# Shaping a Nanobody Against a GrpB Family Protein

The target is a bacterial protein of the GrpB family.

Target sequence: MQHITVVPYDPAWSGLYEAEAQAIAGVLGQRLTAIHHIGSTAVPGLAAKPVIDIMPVVRAVTEADECRADFEALGYEYLGEFGIPGRRYLRKGGDEWTHQMHIFASDDVHAIARHLAVRDYLRAHPARAAAYGALKLELAARFPYDIDGYCDGKDAFVGALERDALEWRAACDLKNGSNKA

Starting nanobody (VHH) sequence: QVQLQESGGGLVQAGGSLRLSCAASGRTKYVNAMGWFRQAPGKEREFVATIDLKGGSTYYTDSVKGRFTISRDNAKNTVYLQMNSLKPDDTAVYYCAAIRGFSHRSRDYESYDYWGQGTQVTVSS

This is the structural model for those sequences.
């Protein structure tokens, strides 16, 4: 039975991301078009489950399938779409996950934009990040082994957060107009 | 809560076959995939096979490709692992997992598994 673990933000997480991103870039080679730190560990000050979420962007996800054996040699389980068509989902660390990988094709612009919008919004809004972190700490203390209780307790906040992040990104894009260049 | 009930393990001679079953009940709405993992004595638990519950795509670790087949019976909320051409190296406790992933509304990336109690598979030479 998995223990729900949430810890204060650890500045070392960015270095853990960089080291793993370098290894992933070595596996993917010229297939890789971008790579991002995503999820809660990518947001300074945000309490999180200490799992490094990484989003490699590749020309086509079938090219990532060619690297399956190399990812497995790094300790990843290659789990495929995992409920999101067009994604390749990987993780390592068994019950105590250390890293998760979410591979998208560069033409999956909507999926990429949604992942980055949430990260960027939280980075730009430290009070919202702190409120989210406090909620997670409270829920983990209340529901240390009740996955459903923990996740249900977050659902409304995360839904509102995603809506706000997408609206915020859209407003920023209109103001800057730079995407047209 | 998701509850998983495994069955079908046992002792089999090398080259033989077994079929494992895992029935899922309870709160399965957010389960994105189900699958099988195994743990041999003194080794870490390893991935064997998964099936995506929406699209039906299947994924296998290299050592079982061509020998094992994962499938699902949606009416029974059950997944199966057909294991053919068994080898002594396949000896392990086999665990069913129901893999809870992200909802389409959530980008918090927290993923969790529900686990069965395990069923012993022993392949004698």
């Amino acid at each position: 039975m998995q223990h729900i673990t949430v810890v204060p933000y650890d500045p070392a997480w960015s270095g853990l991301y960089e080291a793993e991103a370098q290894a992933i870039a070595g596996v993917l080679g010229q297939r890789l078009t971008a790579i991002h730190h995503i999820g809660s560990t990518a947001v300074p000050g945000l309490a999180a489950k200490p799992v490094i979420d990484i989003m490699p962007v590749v020309r086509a996800v079938t090219e990532a399938d060619e690297c399956r054996a190399d990812f497995e040699a790094l300790g990843y389980e290659y789990l495929g779409e995992f409920g999101i068509p067009g994604r390749r989902y990987l993780r390592k660390g068994g019950d105590e996950w250390t890293h998760q990988m979410h591979i998208f094709a560069s033409d999956d612009v909507h999926a990429i934009a949604r992942h980055l919008a949430v990260r960027d919004y939280l980075r730009a809004h430290p009070a919202r990040a702190a409120a989210y972190g406090a909620l997670k700490l409270e829920l983990a203390a209340r529901f240390p082994y009740d996955i459903d209780g923990y996740c249900d307790g977050k659902d409304a906040f995360v839904g509102a957060l995603e809506r706000d992040a997408l609206e915020w990104r859209a407003a920023c894009d209109l103001k800057n107009g730079s995407n047209k260049a | 809560q998701v509850q998983l009930q495994e069955s079908g393990g046992g002792l089999v001679q090398a080259g033989g076959s077994l079929r494992l079953s895992c029935a899922a009940s309870g709160r399965t709405k957010y389960v994105n995939a189900m699958g099988w993992f195994r743990q041999a004595p003194g080794k870490e638990r390893e991935f064997v096979a998964t099936i995506d519950l929406k699209g039906g795509s299947t994924y296998y670790t290299d050592s079982v490709k061509g020998r094992f087949t994962i499938s699902r019976d949606n009416a029974k909320n059950t997944v199966y692992l057909q294991m053919n051409s068994l080898k002594p190296d396949d000896t392990a406790v086999y665990y069913c997992a129901a893999i809870r992933g992200f909802s389409h509304r959530s980008r918090d990336y927290e993923s969790y598994d529900y686990w069965g109690q395990g069923t012993q598979v022993t392949v004698s030479s």

The site spans several target surfaces: a strand and loop from Y78 to G83, a cluster formed by I38, D53, H102 and H115, and a helical stretch from I147 to E162 that is rich in acidic residues. All structures and binding effects described here come from computation, not from experiment.

Numbering is sequential along each chain and follows no antibody scheme. Mutations always refer to the nanobody, and each variant is compared with the parent sequence, the best design up to that point.

## 1. N32V, R107G and S111Y

In CDR1, N32 rests against target G83. In CDR3, R107 touches target H115 and pairs with E162 but lies near the positive R114, while S111 makes a backbone hydrogen bond to target K49. With N32V, R107G and S111Y, the nanobody is a better predicted binder and becomes the parent sequence.

V32 retains its contact. Y111 keeps the backbone bond, hydrogen-bonds to target R87 and lies against R87, Y89 and W97. G107 gives up the salt bridge, but neighboring S106 now reaches target R114, H115 and E162. Added aromatic packing and reduced repulsion may both contribute.

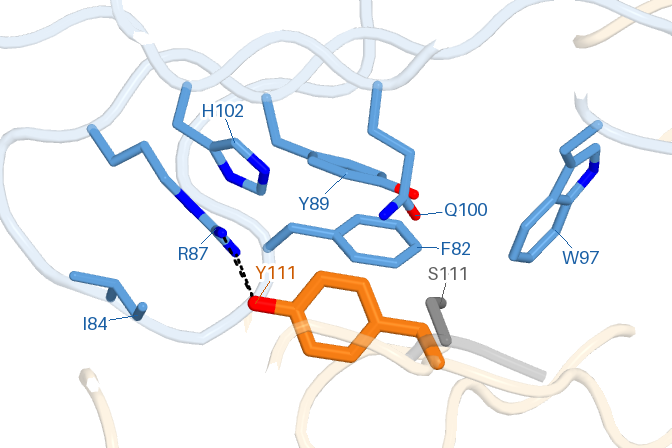
S111Y near target R87, Y89 and W97, with the old side chain gray, the new one orange and target residues blue. These views use one predicted model apiece and draw its polar contacts as dashes; the description keeps to bonds found in a majority of the models.

## 2. H104Q, E110V and Y112W

Three CDR3 residues change. H104 touches target V158, E110 forms salt bridges with target K136 and K154, and Y112 lies against target Q2, I4, I147, Y150 and C151. Predicted binding is about the same, so the parent sequence stays.

Q104 and V110 only graze the target, whereas W112 contacts target Q2, H3, I4 and I147. New packing elsewhere, including Y111 against target F82, may offset the lost salt bridges.

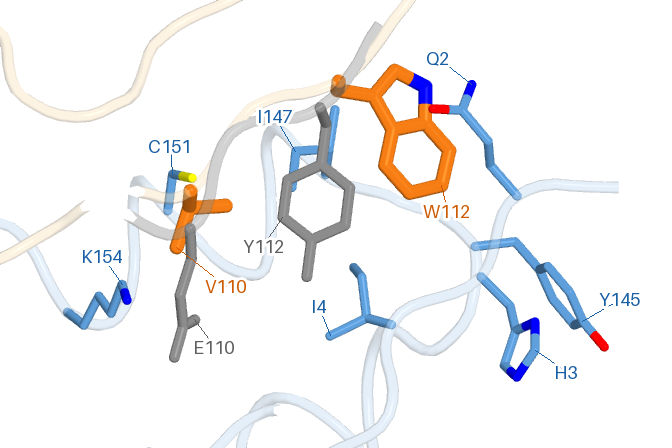
Y112W and E110V with target Q2, I4, I147 and K154.

## 3. D52Q, H104R and Y109E

D52 in CDR2 sits near target E81, and H104 touches target V158. Y109 nestles among target I38, G39, D53, H102 and H115. Mutating all three gives a poorer predicted binder, which is set aside.

Q52 meets target G83 and P85, and R104 pairs with target D155, but E109 retains only target H115. Replacing a well-packed ring with a carboxylate near the acidic target D53 is a plausible cause, although it is not tested alone.

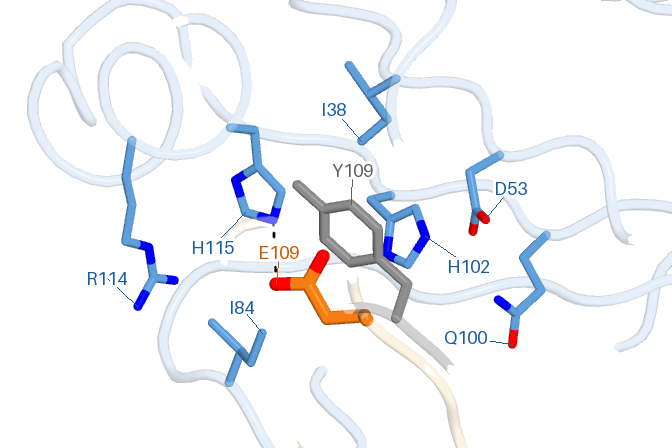
Y109E among target I38, D53, H102 and H115.

## 4. D52S

D52S alone replaces the aspartate that lies close to the negative charge of target E81. The result is a better predicted binder, and S52 enters the parent sequence.

The serine hydrogen-bonds to the backbone of target F82 and G83, and nearby T50 gains a bond to the backbone of target L79. A small, neutral hydroxyl probably suits this loop because it can bond without bringing two acids together.

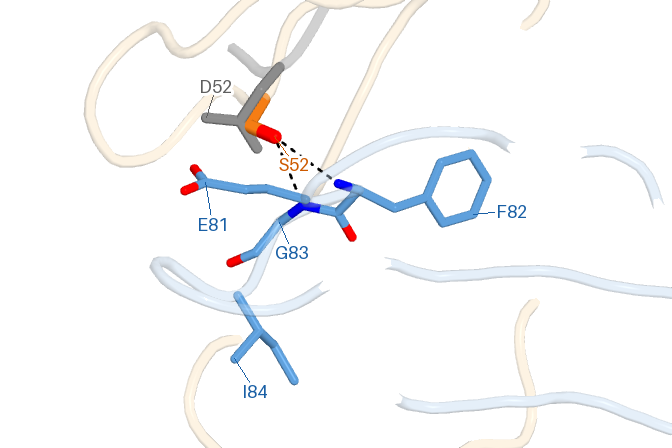
D52S beside target E81, F82 and G83.

## 5. A33D

A33D puts a carboxylate where a CDR1 methyl group rests on target F82. This variant is a poorer predicted binder and is dropped.

D33 still touches that residue and bonds to the backbone of target F82 and G83, but S52 loses its own bond to F82. The new bonds probably fail to repay the cost of stripping water from a charge beside an aromatic ring.

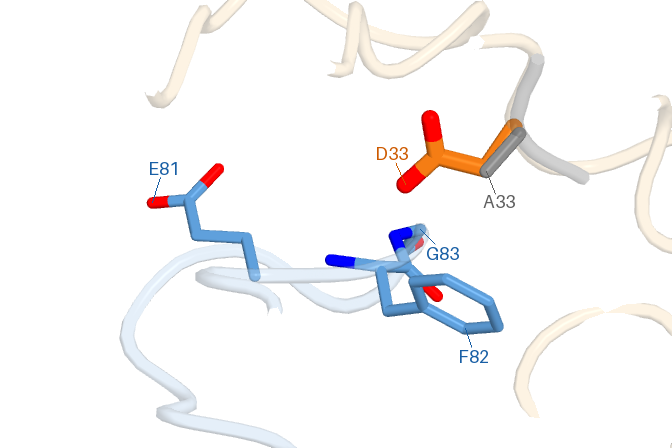
A33D beside target E81, F82 and G83.

## 6. Y114W

Y114W enlarges a CDR3 ring that leans on target I147. The prediction hardly moves, and tyrosine stays.

W114 makes only glancing contact with that isoleucine. H104 gains contact with target V158, while R27 and R105 lose salt bridges to target D148 and D155, respectively. The larger ring appears to add no useful packing.

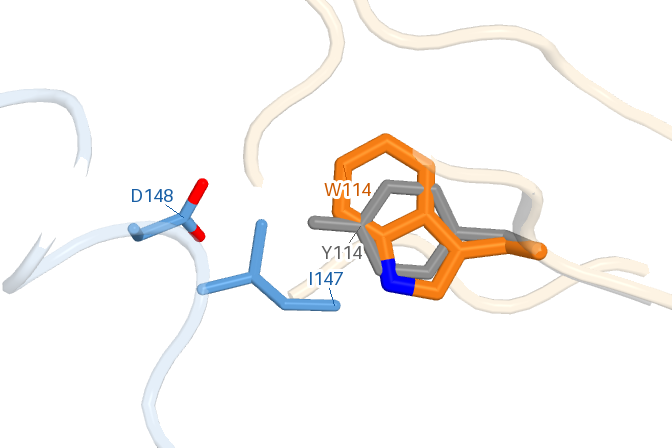
Y114W near target I147 and D148.

## 7. Y59D

Y59 in CDR2 lies along target Y78, L79 and G80. Changing it to aspartate yields a comparable predicted binder, leaving the parent sequence in place.

D59 keeps contact with target G80 and forms a salt bridge with target R68. The charge pair seems to compensate for the lost aromatic surface.

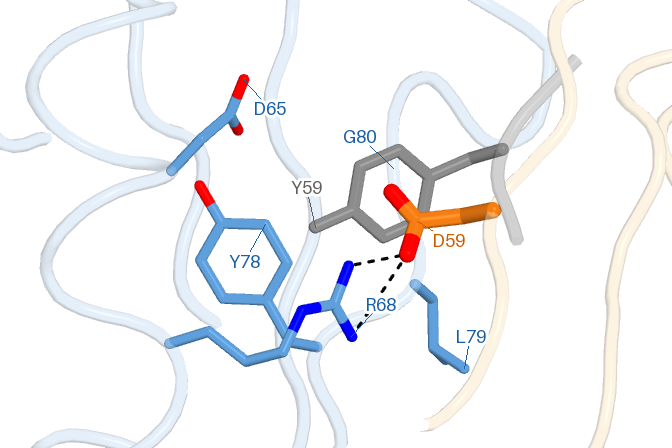
Y59D with target R68, Y78, L79 and G80.

## 8. Y59K, R100L and Y112Q

Y59 covers target Y78 to G80, R100 in CDR3 pairs with target D148 and D152, and Y112 contacts target Q2, I4, I147 and C151. Together, their replacements make a far poorer predicted binder, and none is kept.

The nanobody shifts on the target. K59 and L100 scarcely reach it, and Q112 holds only target I147. Weakening three separate contact patches at once may explain the size of the loss, but no single mutation can be blamed.

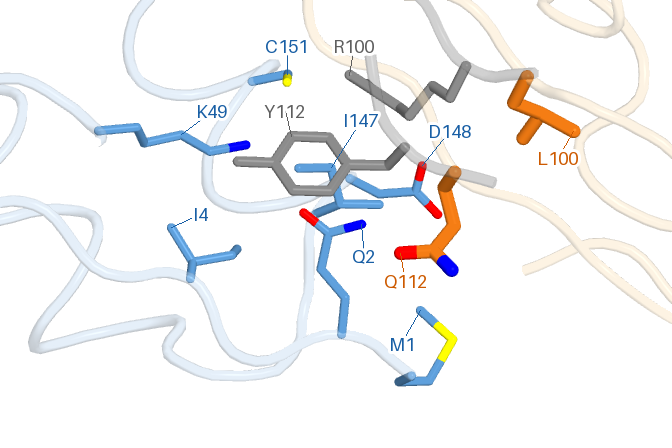
Y112Q and R100L with target Q2, I4, I147 and D148.

## 9. R27K

R27K changes a CDR1 residue that forms salt bridges with target D148 and D152. The variant is neither a better nor a poorer predicted binder, so arginine remains.

K27 still touches target D148 and pairs with D152. Either positive side chain appears adequate beside this acidic patch.

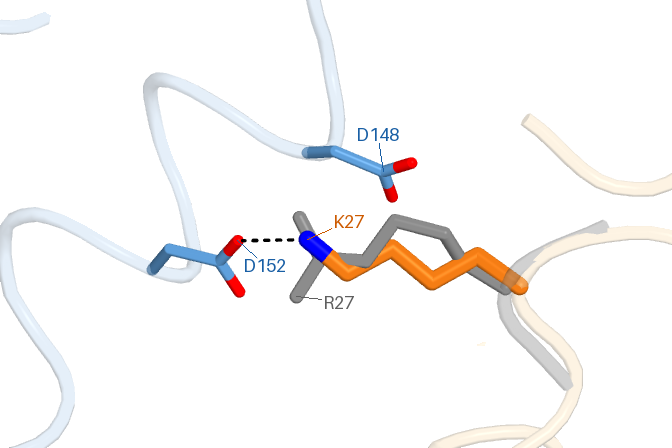
R27K facing target D148 and D152.

## 10. Y59R, D108I and Y111F

Y59 lies on the target strand around L79, D108 pairs with target K154, and Y111 bonds to target R87 while touching Y89. A far poorer predicted binder results from the three mutations, and it is discarded.

R59 pairs with target E72 but approaches the positive R68. I108 trades its salt bridge for contact with target V118, and F111 touches target Y89 and H102 without the hydroxyl bond. Repulsion and the loss of two polar interactions probably add up.

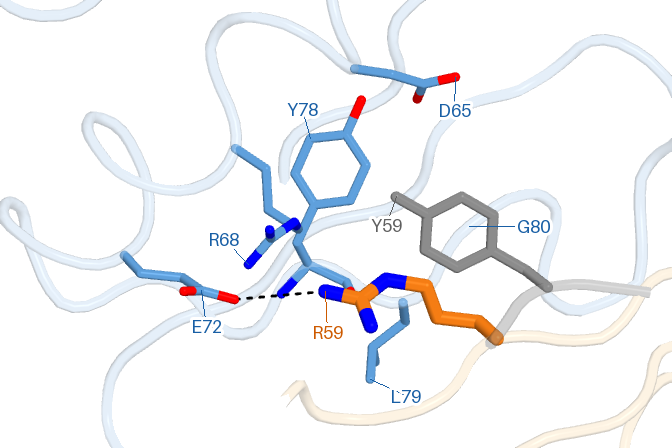
Y59R near target R68, E72, Y78 and L79.

## 11. S52D, I99L and F102A

S52 bonds to the backbone of target F82 and G83. In CDR3, I99 touches target F82, and F102 rests on target C151 and K154. The triple mutant is a similar predicted binder and is not adopted.

D52 keeps both backbone bonds despite the nearby target E81, L99 preserves its contact, and A102 has no lasting partner. The contacts do not readily explain why reversing D52S and removing a ring costs so little, though gains elsewhere may compensate.

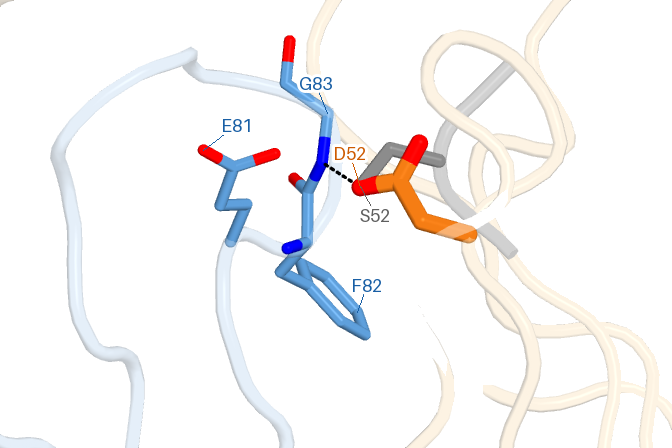
S52D next to target E81, F82 and G83.

## 12. T50S, R100Y and Y109L

T50 in CDR2 bonds to the backbone of target L79 and touches F82. R100 pairs with target D148 and D152, and Y109 occupies the cluster around target H102. This combination is a better predicted binder, and all three mutations pass into the parent sequence.

S50 preserves the threonine's contacts, and Y100 exchanges the salt bridges for packing against target I147. L109 still meets target I38, D53, H102 and H115. Meanwhile, Y30 in CDR1 gains contacts with target C151 and D152. The benefit may come from this rearrangement along the helix, but the individual contributions are unresolved.

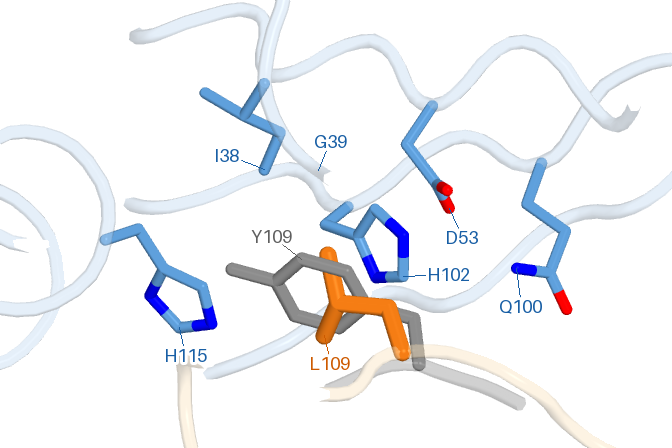
Y109L among target I38, D53, H102 and H115.

## 13. Y59F

Y59F removes the hydroxyl from the ring lying along target Y78, L79 and G80. Predicted binding is essentially unchanged, and the parent sequence keeps tyrosine.

F59 holds the same contacts and also touches target R88, suggesting that the hydroxyl contributes little.

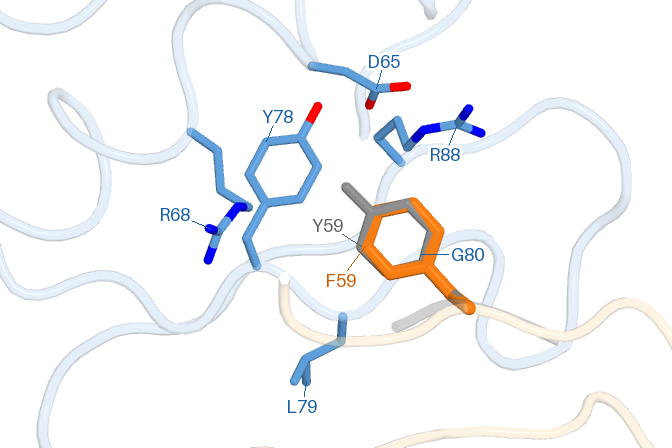
Y59F with target Y78, L79, G80 and R88.

## 14. S57K

S57 in CDR2 touches and hydrogen-bonds to target E81. Lysine here gives an equivalent predicted binder and is not carried forward.

K57 stays against the glutamate but loses the hydrogen bond and forms no salt bridge. Proximity to an opposite charge is apparently not enough to help.

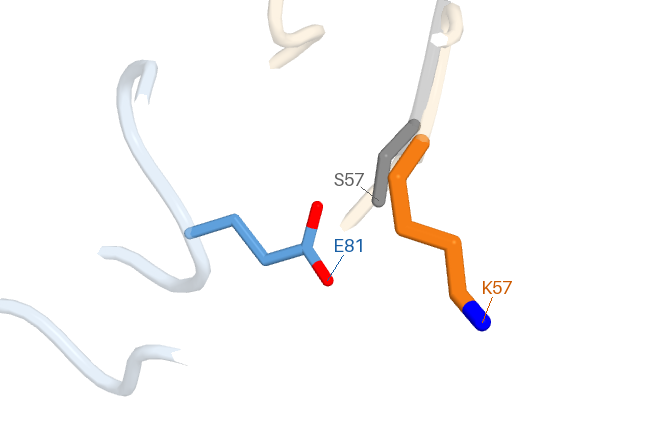
S57K beside target E81.

## 15. Y100I

Y100I substitutes a branched aliphatic side chain for the ring resting on target I147. The two designs are about level as predicted binders, so Y100 stays.

I100 contacts the same isoleucine. This implies that nonpolar contact serves here whether or not it is aromatic.

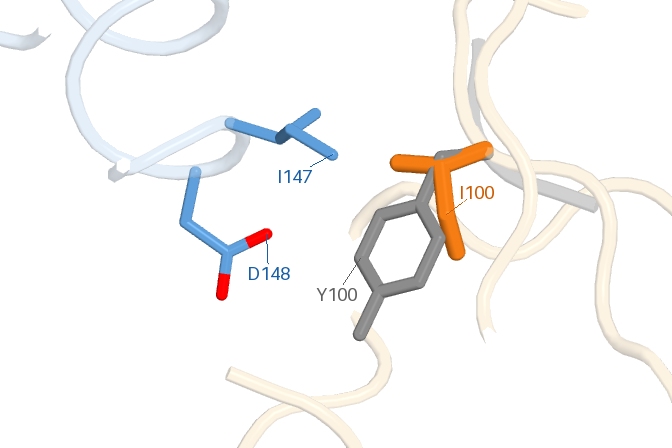
Y100I near target I147 and D148.

## 16. Y30R, S52A and H104R

Y30 touches target C151 and hydrogen-bonds to D152 and D155. S52 bonds to the backbone of target G83, and the backbone of H104 bonds to target R114. The mutated design is a poorer predicted binder, and the parent sequence stands.

R30 forms salt bridges with both aspartates, but A52 and R104 lose their bonds and only brush the target. Those losses may outweigh the new charge pairs, which replace bonds that tyrosine already supplies.

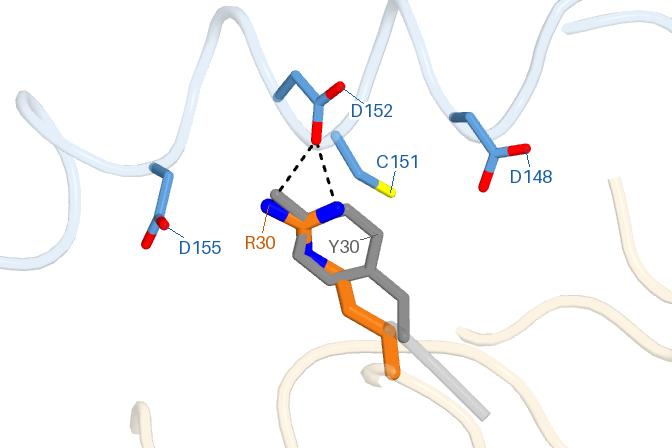
Y30R facing target C151, D152 and D155.

## 17. S57Y, F102V and Y112N

S57 bonds to target E81, F102 covers target C151, K154 and D155, and Y112 contacts target I4, K49 and I147. These mutations produce a poorer predicted binder and are not retained.

Y57 touches the glutamate without bonding, V102 loses target K154, and N112 meets only target Q2 and I147. Since variants 11 and 14 tolerate changes at positions 102 and 57, losing the ring at 112 is the likeliest cause, though unproven.

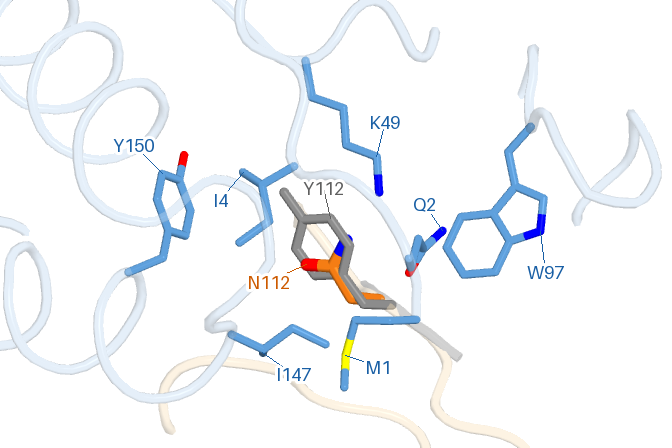
Y112N with target Q2, I4, K49 and I147.

## 18. S52F, D108E and Y111G

S52 bonds to target G83, D108 pairs with target K154, and the Y111 side chain engages target R87 and Y89. Replacing them makes a far poorer predicted binder, which is rejected.

E108 keeps the salt bridge and adds a bond to target Y132. F52 lies against target G83 and P85 with no hydrogen bond, while G111 retains only its backbone bond to target K49. Bulk at 52 and the missing ring at 111 are the more probable liabilities.

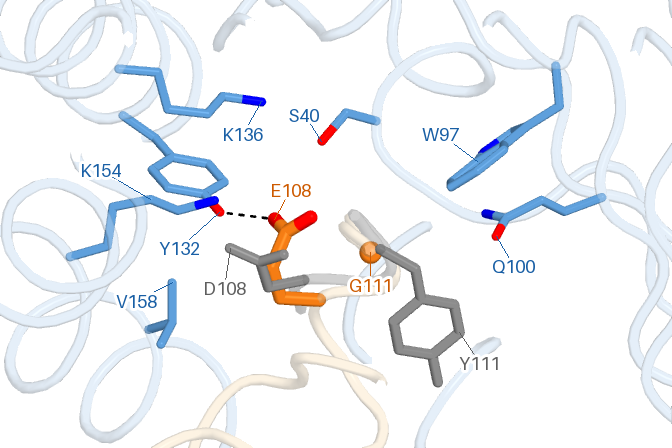
Y111G and D108E with target W97, Y132, K154 and V158.

## The resulting design

Variant 12 is the best overall, carrying N32V, T50S, D52S, R100Y, R107G, Y109L and S111Y. It is a far better predicted binder than the starting nanobody, and its interface is modelled with confidence.

Final sequence: QVQLQESGGGLVQAGGSLRLSCAASGRTKYVVAMGWFRQAPGKEREFVASISLKGGSTYYTDSVKGRFTISRDNAKNTVYLQMNSLKPDDTAVYYCAAIYGFSHRSGDLEYYDYWGQGTQVTVSS

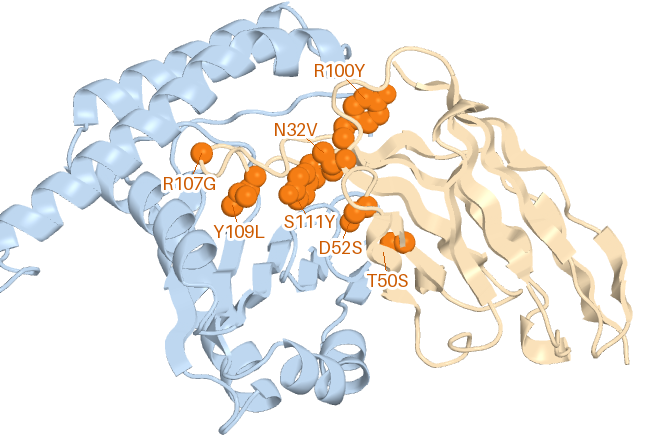
The final complex, with the target pale blue, the nanobody pale orange and side chains that differ from the start as orange spheres.

## What the predictions favor

CDR3 carries much of the modelled interface. The predictions favor tyrosine at 111 against target R87 and Y89, an aromatic residue at 112 near target I4 and I147, and leucine or tyrosine at 109 beside target H102 and H115. Tyrosine and isoleucine serve equally at 100. The best design also has glycine at 107, removing a positive charge near target R114, and an acid at 108 paired with target K154. Most of these preferences are inferred from combined mutations.

Along target Y78 to G83, the predictions favor small, neutral side chains: single mutations support serine at 52 and alanine at 33 over aspartate. Position 59 accepts an aromatic ring or aspartate. Facing the acidic helix, position 27 accepts arginine or lysine, and Y30 supplies hydrogen bonds.

The clearest thing to avoid is aspartate at 33. A positive charge at 59, glutamate at 109, bulk at 52 and loss of the rings at 111 or 112 also accompany poorer predicted binding, though only in combinations. Overall, the predictions favor snug packing and well-placed hydrogen bonds over simply adding charge pairs.